Q: The target is Cyclin T1: MEGERKNNNKRWYFTREQLENSPSRRFGVDSDKELSYRQQAANLLQDMGQRLNVSQLTINTAIVYMHRFYMIQSFTQFHRYSMAPAALFLAAKVEEQPKKLEHVIKVAHTCLHPQESLPDTRSEAYLQQVQDLVILESIILQTLGFELTIDHPHTHVVKCTQLVRDCTMSQTGKGTESQLL

The starting minibinder is: MKKKTYKEVLELIQKFMNKTGSKLSPSNVRLALALMSKGVDEETFERNLRKYVKDPEELEELKKLYRFVYSQ

Folding the sequences together gives this model.
């Protein structure tokens, strides 16, 4: 029988066929909707990151985590707005700008529910949000195989729309493999 | 020897998992990562892990991970 896949540093290189047959496609999410979901997640990460006062580098790292995560897992199983706070919380620690979990949850609430009052941190609902975020963080670690150090190109200290575009090789030609996406 | 950062500990954890093929629970690895990034000694590390890790084989593997991280 074949051994474990002995691929080296190419885990995050994807062919066009792999990009077109992402896990979400198997659950009825077409390519246009998947791109929209990826952009919505990146937009939320940008908004939360600015409110948390983390670097653009940290925001971009969280965006890469989300992109890589959804090459393995489906948007129908893991909602983008639940995953984004967990990804940012983790990216902040990796990029040495850790933020308190309570602050991340409150900022996420403000971004997603601007007309609602902040949750009571003593409430059962808040405690459940804490537990859910920690669980999602563990799932990111597992899904990405603990490979969380991202080598950003020097020119990608820009807006998230630029980062998403740069990660998709399909816009400029027929790349058979690309790093990240 | 300098205290290891969160990122440095994480990279060593990845190396250990790849080298050994360990099947550690992600939630327990997350706890180990947090403890090691704070620089706790092995006794404190084990004491805190015993609160959550019930499988003796997994606890022993996590102690091996600690020793690997701090042997580097």
């Amino acid at each position: 029988m074949e051994g474990e896949r002995k691929n080296n540093n190419k885990r995050w290189y994807f062919t066009r066929e792999q990009l077109e047959n992402s896990p979400s496609r198997r659950f009825g999410v077409d390519s246009d909707k998947e791109l929209s979901y990826r952009q919505q997640a990146a937009n939320l990460l940008q908004d939360m990151g600015q409110r948390l006062n983390v670097s653009q580098l940290t925001i971009n790292t969280a965006i890469v985590y989300m992109h890589r995560f959804y090459m393995i897992q489906s948007f129908t199983q893991f909602h983008r707005y639940s995953m984004a706070p967990a990804a940012l919380f983790l990216a902040a620690k990796v990029e040495e700008q850790p933020k308190k979990l309570e602050h991340v949850i409150k900022v996420a609430h403000t971004c997603l529910h601007p007309q609602e009052s902040l949750p009571d941190t003593r409430s059962e609902a808040y405690l459940q949000q804490v537990q859910d975020l920690v669980i999602l963080e563990s799932i990111i670690l597992q899904t990405l195989g603990f490979e969380l150090t991202i080598d950003h190109p020097h020119t990608h200290v820009v807006k998230c729309t630029q980062l998403v575009r740069d990660c998709t090789m399909s816009q400029t030609g027929k790349g058979t493999e690309s790093q990240l996406l | 020897m300098k205290k290891k950062t969160y990122k440095e500990v994480l990279e060593l954890i990845q190396k250990f998992m790849n080298k050994t093929g360990s099947k550690l629970s992600p939630s327990n690895v997350r706890l180990a990562l947090a403890l090691m990034s704070k620089g706790v000694d092995e006794e404190t590390f084990e004491r805190n892990l015993r609160k959550y890790v019930k499988d003796p084989e997994e606890l022993e593997e996590l102690k091996k991970l600690y020793r690997f991280v701090y042997s580097q």

A: Every structure and outcome here comes from computational prediction, not from an assay.

Q: Can I change the binder's lysine 7 to aspartate and proline 26 to aspartate without losing binding?

A: No, predicted binding drops. In the first helix, Lys7 rests against the target's Thr149; in the second, Pro26 sits on its Ser138 and Gln142. With both acidic, the binder docks differently: Asp7 has no lasting partner, and Asp26 only grazes the target's Ile72 and Gln73.

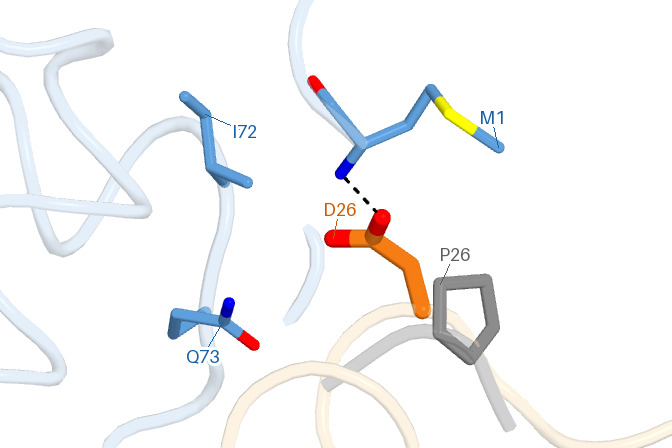
Proline 26 to aspartate near target Ile72 and Gln73, with the old binder overlaid on the new pose, the old side chain gray, the new orange and target residues blue. The close-ups each come from a single predicted structure, whose polar contacts are dashed; the text goes by what most predictions agree on, which may be fewer bonds.

Q: Does changing tyrosine 6 to phenylalanine and lysine 7 to phenylalanine enhance binding?

A: No, predicted binding falls sharply. Tyr6 normally lies against the target's Leu90, Lys93 and Val94. The mutant loses a hydroxyl and a positive charge, but has no reliable placement to show which matters.

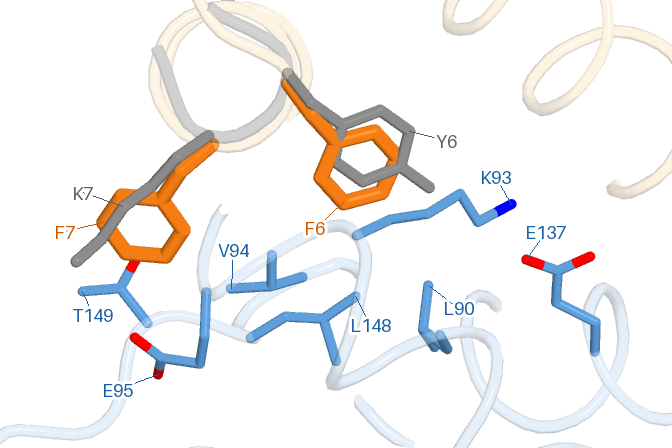
Both phenylalanine changes, overlaid on the earlier pose near target Leu90, Lys93, Val94 and Thr149.

Q: Where does lysine 7 to isoleucine, proline 26 to glycine and valine 29 to glutamine stand against the baseline?

A: Far behind in predicted binding. Ile7 trades the target's Thr149 for Val94, while Gly26 and Gln29 hardly reach its Gln142 and Phe146. The binder shifts, losing its Glu11 hydrogen bond to target Thr149 and some Arg30 packing. Stripping nonpolar surface from the second helix may unseat it.

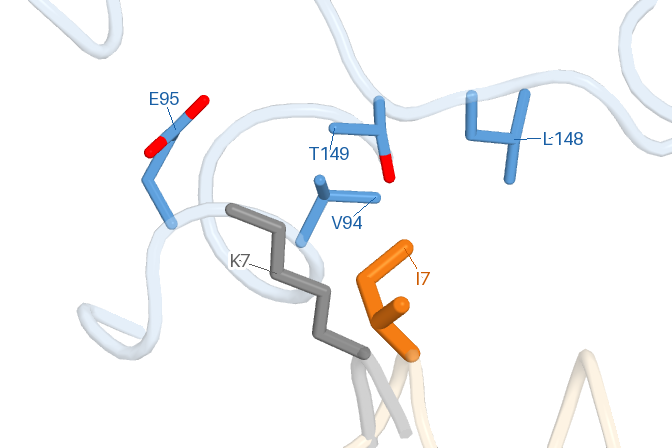
Lysine 7 to isoleucine beside target Val94 and Thr149.

Q: Do lysine 7 to isoleucine, methionine 17 to asparagine and proline 26 to glutamine improve binding?

A: No, computed binding declines steeply, and no dependable pose emerges. Met17 only brushes the target's Phe146 beforehand, whereas Lys7 and Pro26 make firmer contacts, but the three effects cannot be separated.

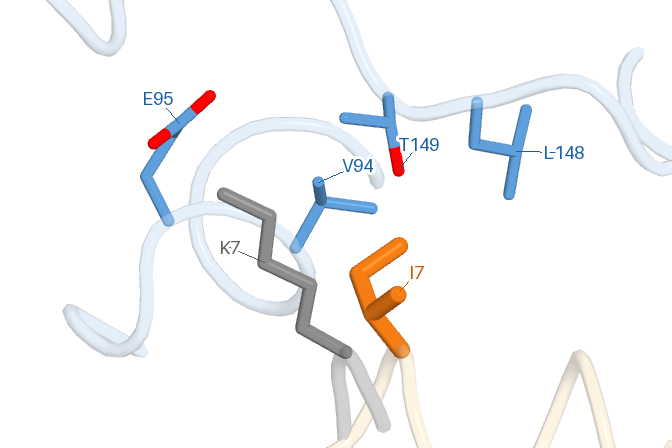
Lysine 7 to isoleucine with target Val94, Glu95 and Thr149.

Q: Tyrosine 6 to arginine, glutamate 11 to aspartate and valine 29 to leucine: tighter, looser or the same?

A: Looser, as modelled. The binder settles differently, and these positions give up the target's Leu90 patch, Thr149 and Phe146 for glancing contacts elsewhere. Arginine plausibly suits a patch containing target Lys93 poorly, and aspartate has less reach than glutamate.

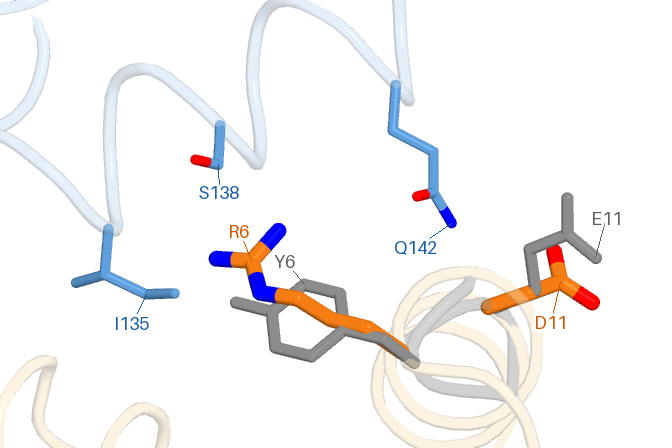
Tyrosine 6 to arginine and glutamate 11 to aspartate near target Ile135, Ser138 and Gln142, with the old binder overlaid on the new pose.

Q: Is leucine 10 to histidine with proline 26 to leucine deleterious?

A: Yes, severely so in the prediction, which finds no trustworthy pose. Leu10 lies against the target's Phe146 and Leu148, a greasy surface that probably disfavors polar histidine. Leucine may also be too bulky at 26.

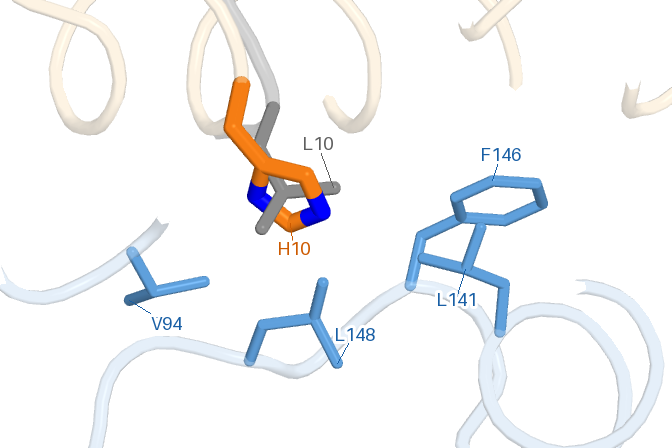
Leucine 10 to histidine with target Phe146 and Leu148.

Q: Can I order leucine 10 to valine with valine 29 to glutamate without losing binding?

A: No, expect a large drop. Both keep their partners, but Glu29 puts a charge against the target's Phe146 ring, a likely cost. The binder shifts, and its Pro26 leaves target Ser138 while its Arg30 stops packing against target Glu137 and Leu141.

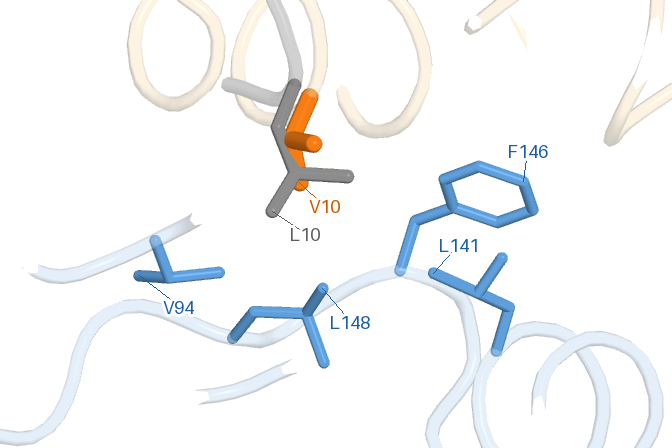
Leucine 10 to valine beside target Phe146 and Leu148.

Q: Do tyrosine 6 to tryptophan, leucine 10 to phenylalanine and valine 29 to isoleucine enhance binding?

A: No, they greatly reduce predicted binding. Phe10 spreads onto the target's Leu90, Val94 and Leu141, and Ile29 stays on its Phe146, but Trp6 retains only its Lys93. Despite new hydrogen bonds elsewhere, the binder's Arg30 again loses packing. Two enlarged side chains may crowd each other.

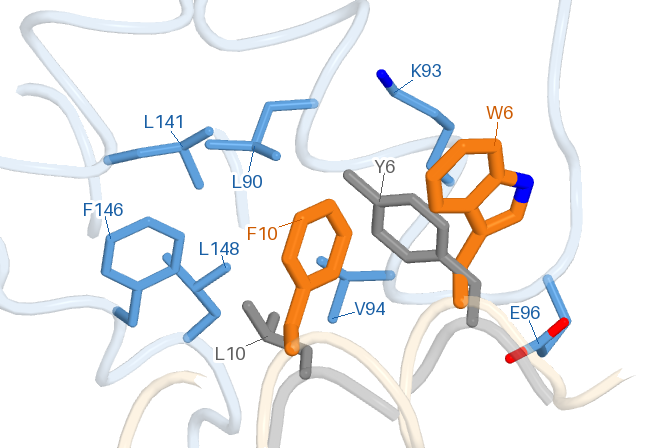
Leucine 10 to phenylalanine and tyrosine 6 to tryptophan among target Leu90, Lys93, Val94 and Phe146.

Q: Where does glutamine 14 to arginine with proline 26 to alanine stand?

A: Ahead in predicted binding, so this mutant becomes the baseline. Arg14 keeps the target's Phe146 and Glu147, where a positive charge may complement the acid. Ala26 keeps its Ser138 and Gln142. The binder's Lys7 also gains packing with target Val94 and a salt bridge to Glu95. Either change could be responsible.

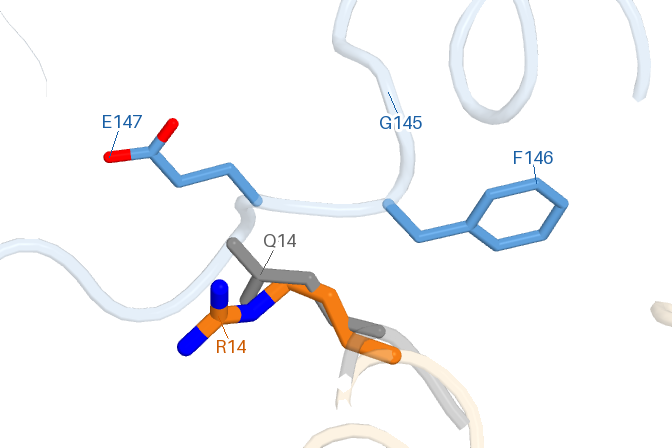
Glutamine 14 to arginine beside target Phe146 and Glu147.

Q: Do lysine 7 to glutamate and glutamate 11 to leucine improve on that baseline?

A: No, predicted binding declines sharply. Glu7 hydrogen-bonds to the target's Thr149 but forfeits its Val94 and Glu95, and Leu11 cannot make the old hydrogen bond to Thr149. Reversing a charge near the target's acid probably hurts.

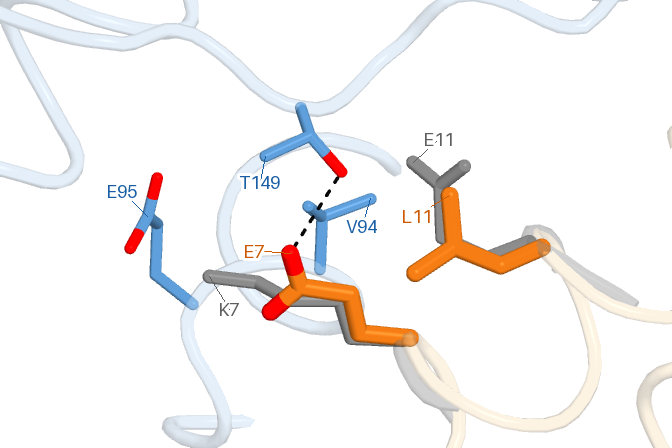
Lysine 7 to glutamate and glutamate 11 to leucine near target Val94, Glu95 and Thr149.

Q: What is the verdict on leucine 10 to valine with serine 27 to isoleucine?

A: Tighter, by prediction, and both are carried forward. The pose shifts, with Val10 still on the target's Phe146 and Leu148. Ile27 sits against its Ser138, which serine scarcely reached, so added nonpolar surface may help. Valine's tolerance here also points to Glu29 as the likelier problem earlier.

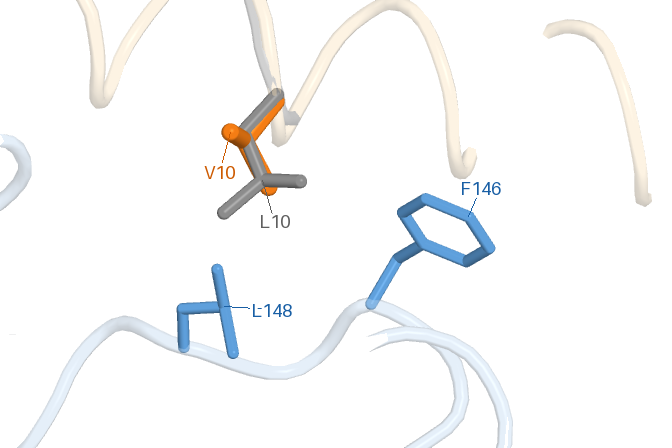
Leucine 10 to valine near target Phe146 and Leu148, with the old binder overlaid on the new pose.

Q: Are tyrosine 6 to arginine, arginine 30 to methionine and leucine 31 to glutamine deleterious?

A: Yes, strongly in the prediction, leaving no credible pose. Arg30 ordinarily lies along the target's Val134 and Leu141 and forms a salt bridge with its Glu137, which methionine cannot do. Tyr6's ring goes too, while Leu31 has no steady contact to lose.

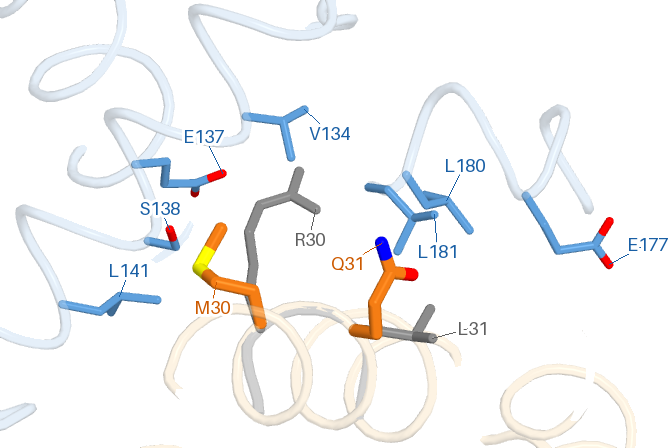
Arginine 30 to methionine and leucine 31 to glutamine, overlaid on the earlier pose near target Val134, Glu137 and Leu141.

Q: Can I order isoleucine 13 to threonine, valine 29 to isoleucine and alanine 34 to aspartate without losing binding?

A: Yes, predicted binding improves, making this the baseline. Thr13 lets go of the target's Phe146, Ile29 stays on it, and the binder's Leu33 gains target Leu141. Position 34, previously unpartnered, forms a salt bridge with target Lys93, perhaps offsetting that lysine's repulsion of the binder's Arg30. No change is isolated.

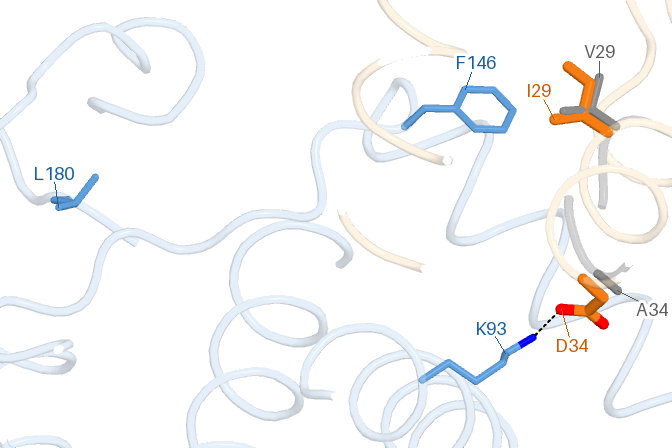
Valine 29 to isoleucine and alanine 34 to aspartate with target Phe146 and Lys93.

Q: Do tyrosine 6 to tryptophan, arginine 14 to histidine and arginine 30 to methionine enhance binding?

A: No, modelled binding is much weaker. Trp6 loses the target's Leu90, His14 loses its Glu147, and Met30 touches its Glu137 and Ser138 without a salt bridge. The binder's Lys7 also loses its bridge to target Glu95, so weakened charge pairing is a plausible cause.

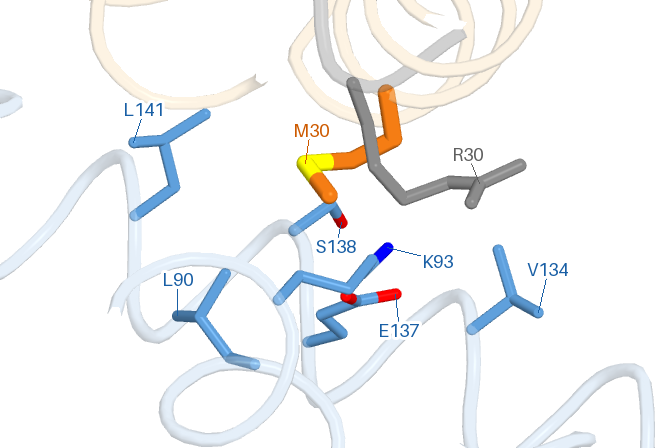
Arginine 30 to methionine near target Val134, Glu137, Ser138 and Leu141.

Q: Where does lysine 7 to arginine with arginine 14 to lysine stand?

A: About level in predicted binding, so the baseline stays. Arg7 preserves the bridge to target Glu95 and hydrogen-bonds to the target's Val94 backbone; Lys14 keeps its Phe146 but not Glu147. Both stay positive, and gain and loss may cancel.

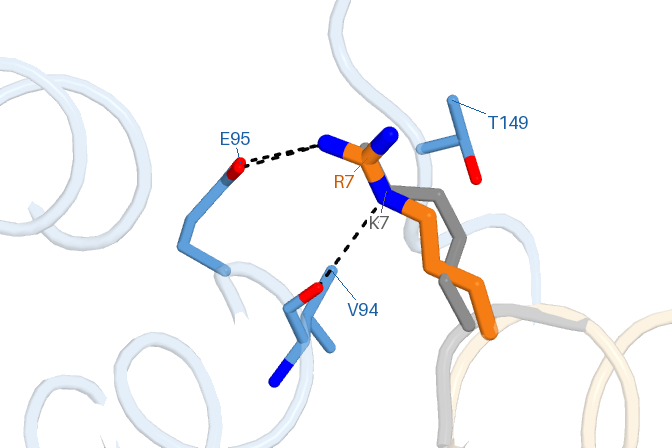
Lysine 7 to arginine beside target Val94, Glu95 and Thr149.

Q: Do glutamate 11 to glutamine, arginine 14 to serine and methionine 17 to phenylalanine improve binding?

A: No, computed binding declines. Gln11 still hydrogen-bonds to the target's Thr149, and Phe17, like methionine in this baseline, lies against its Phe146. Ser14 loses target Glu147; since lysine does too, serine's smaller size or missing charge may matter more.

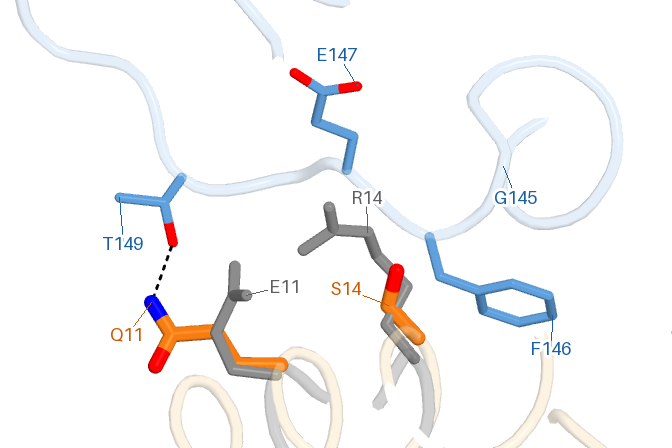
Arginine 14 to serine and glutamate 11 to glutamine near target Phe146, Glu147 and Thr149.

Q: Alanine 26 to threonine with isoleucine 29 to phenylalanine: tighter, looser or the same?

A: Looser, as predicted. Phe29 adds the target's Ser138, Leu141 and Gln142, but Thr26 now only skims Gln142. The binder's Ile27 leaves target Ser138 and its Arg30 leaves target Leu141, suggesting the extra bulk displaces neighbors.

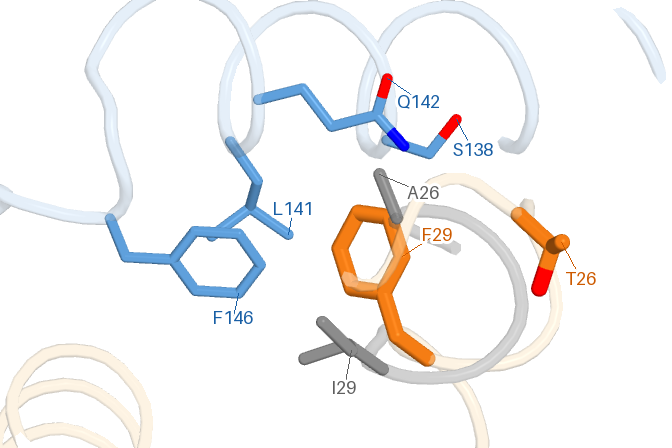
Isoleucine 29 to phenylalanine and alanine 26 to threonine among target Ser138, Leu141, Gln142 and Phe146.

Q: Which design is best overall?

A: The one carrying Val10, Thr13, Arg14, Ala26, Ile27, Ile29 and Asp34, with a confidently modelled interface and far better predicted binding than the start: MKKKTYKEVVELTRKFMNKTGSKLSAINIRLALDLMSKGVDEETFERNLRKYVKDPEELEELKKLYRFVYSQ

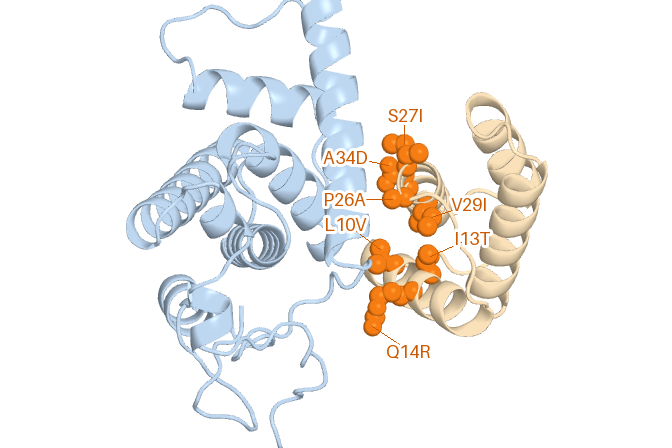
The final complex, with target pale blue, binder pale orange and side chains differing from the start as orange spheres.

Q: What does this target want from a binder?

A: The predictions favor moderately sized nonpolar side chains at binder positions 10, 17, 29 and 33 around the target's Phe146, and Tyr6 against its Leu90, Lys93 and Val94. Small Ala26 and nonpolar Ile27 suit its Ser138 region.

Around that core they favor complementary charges: lysine or arginine at 7 for target Glu95, a long positive residue at 14 near its Glu147, Arg30 for its Glu137 and Asp34 for its Lys93, plus a hydrogen bond from position 11 to its Thr149.

Although these changes all come in combinations, the predictions argue against replacing Tyr6 or Arg30, acids at 7, polar residues at 10 or 29, and large rings that gain contacts at their neighbors' expense.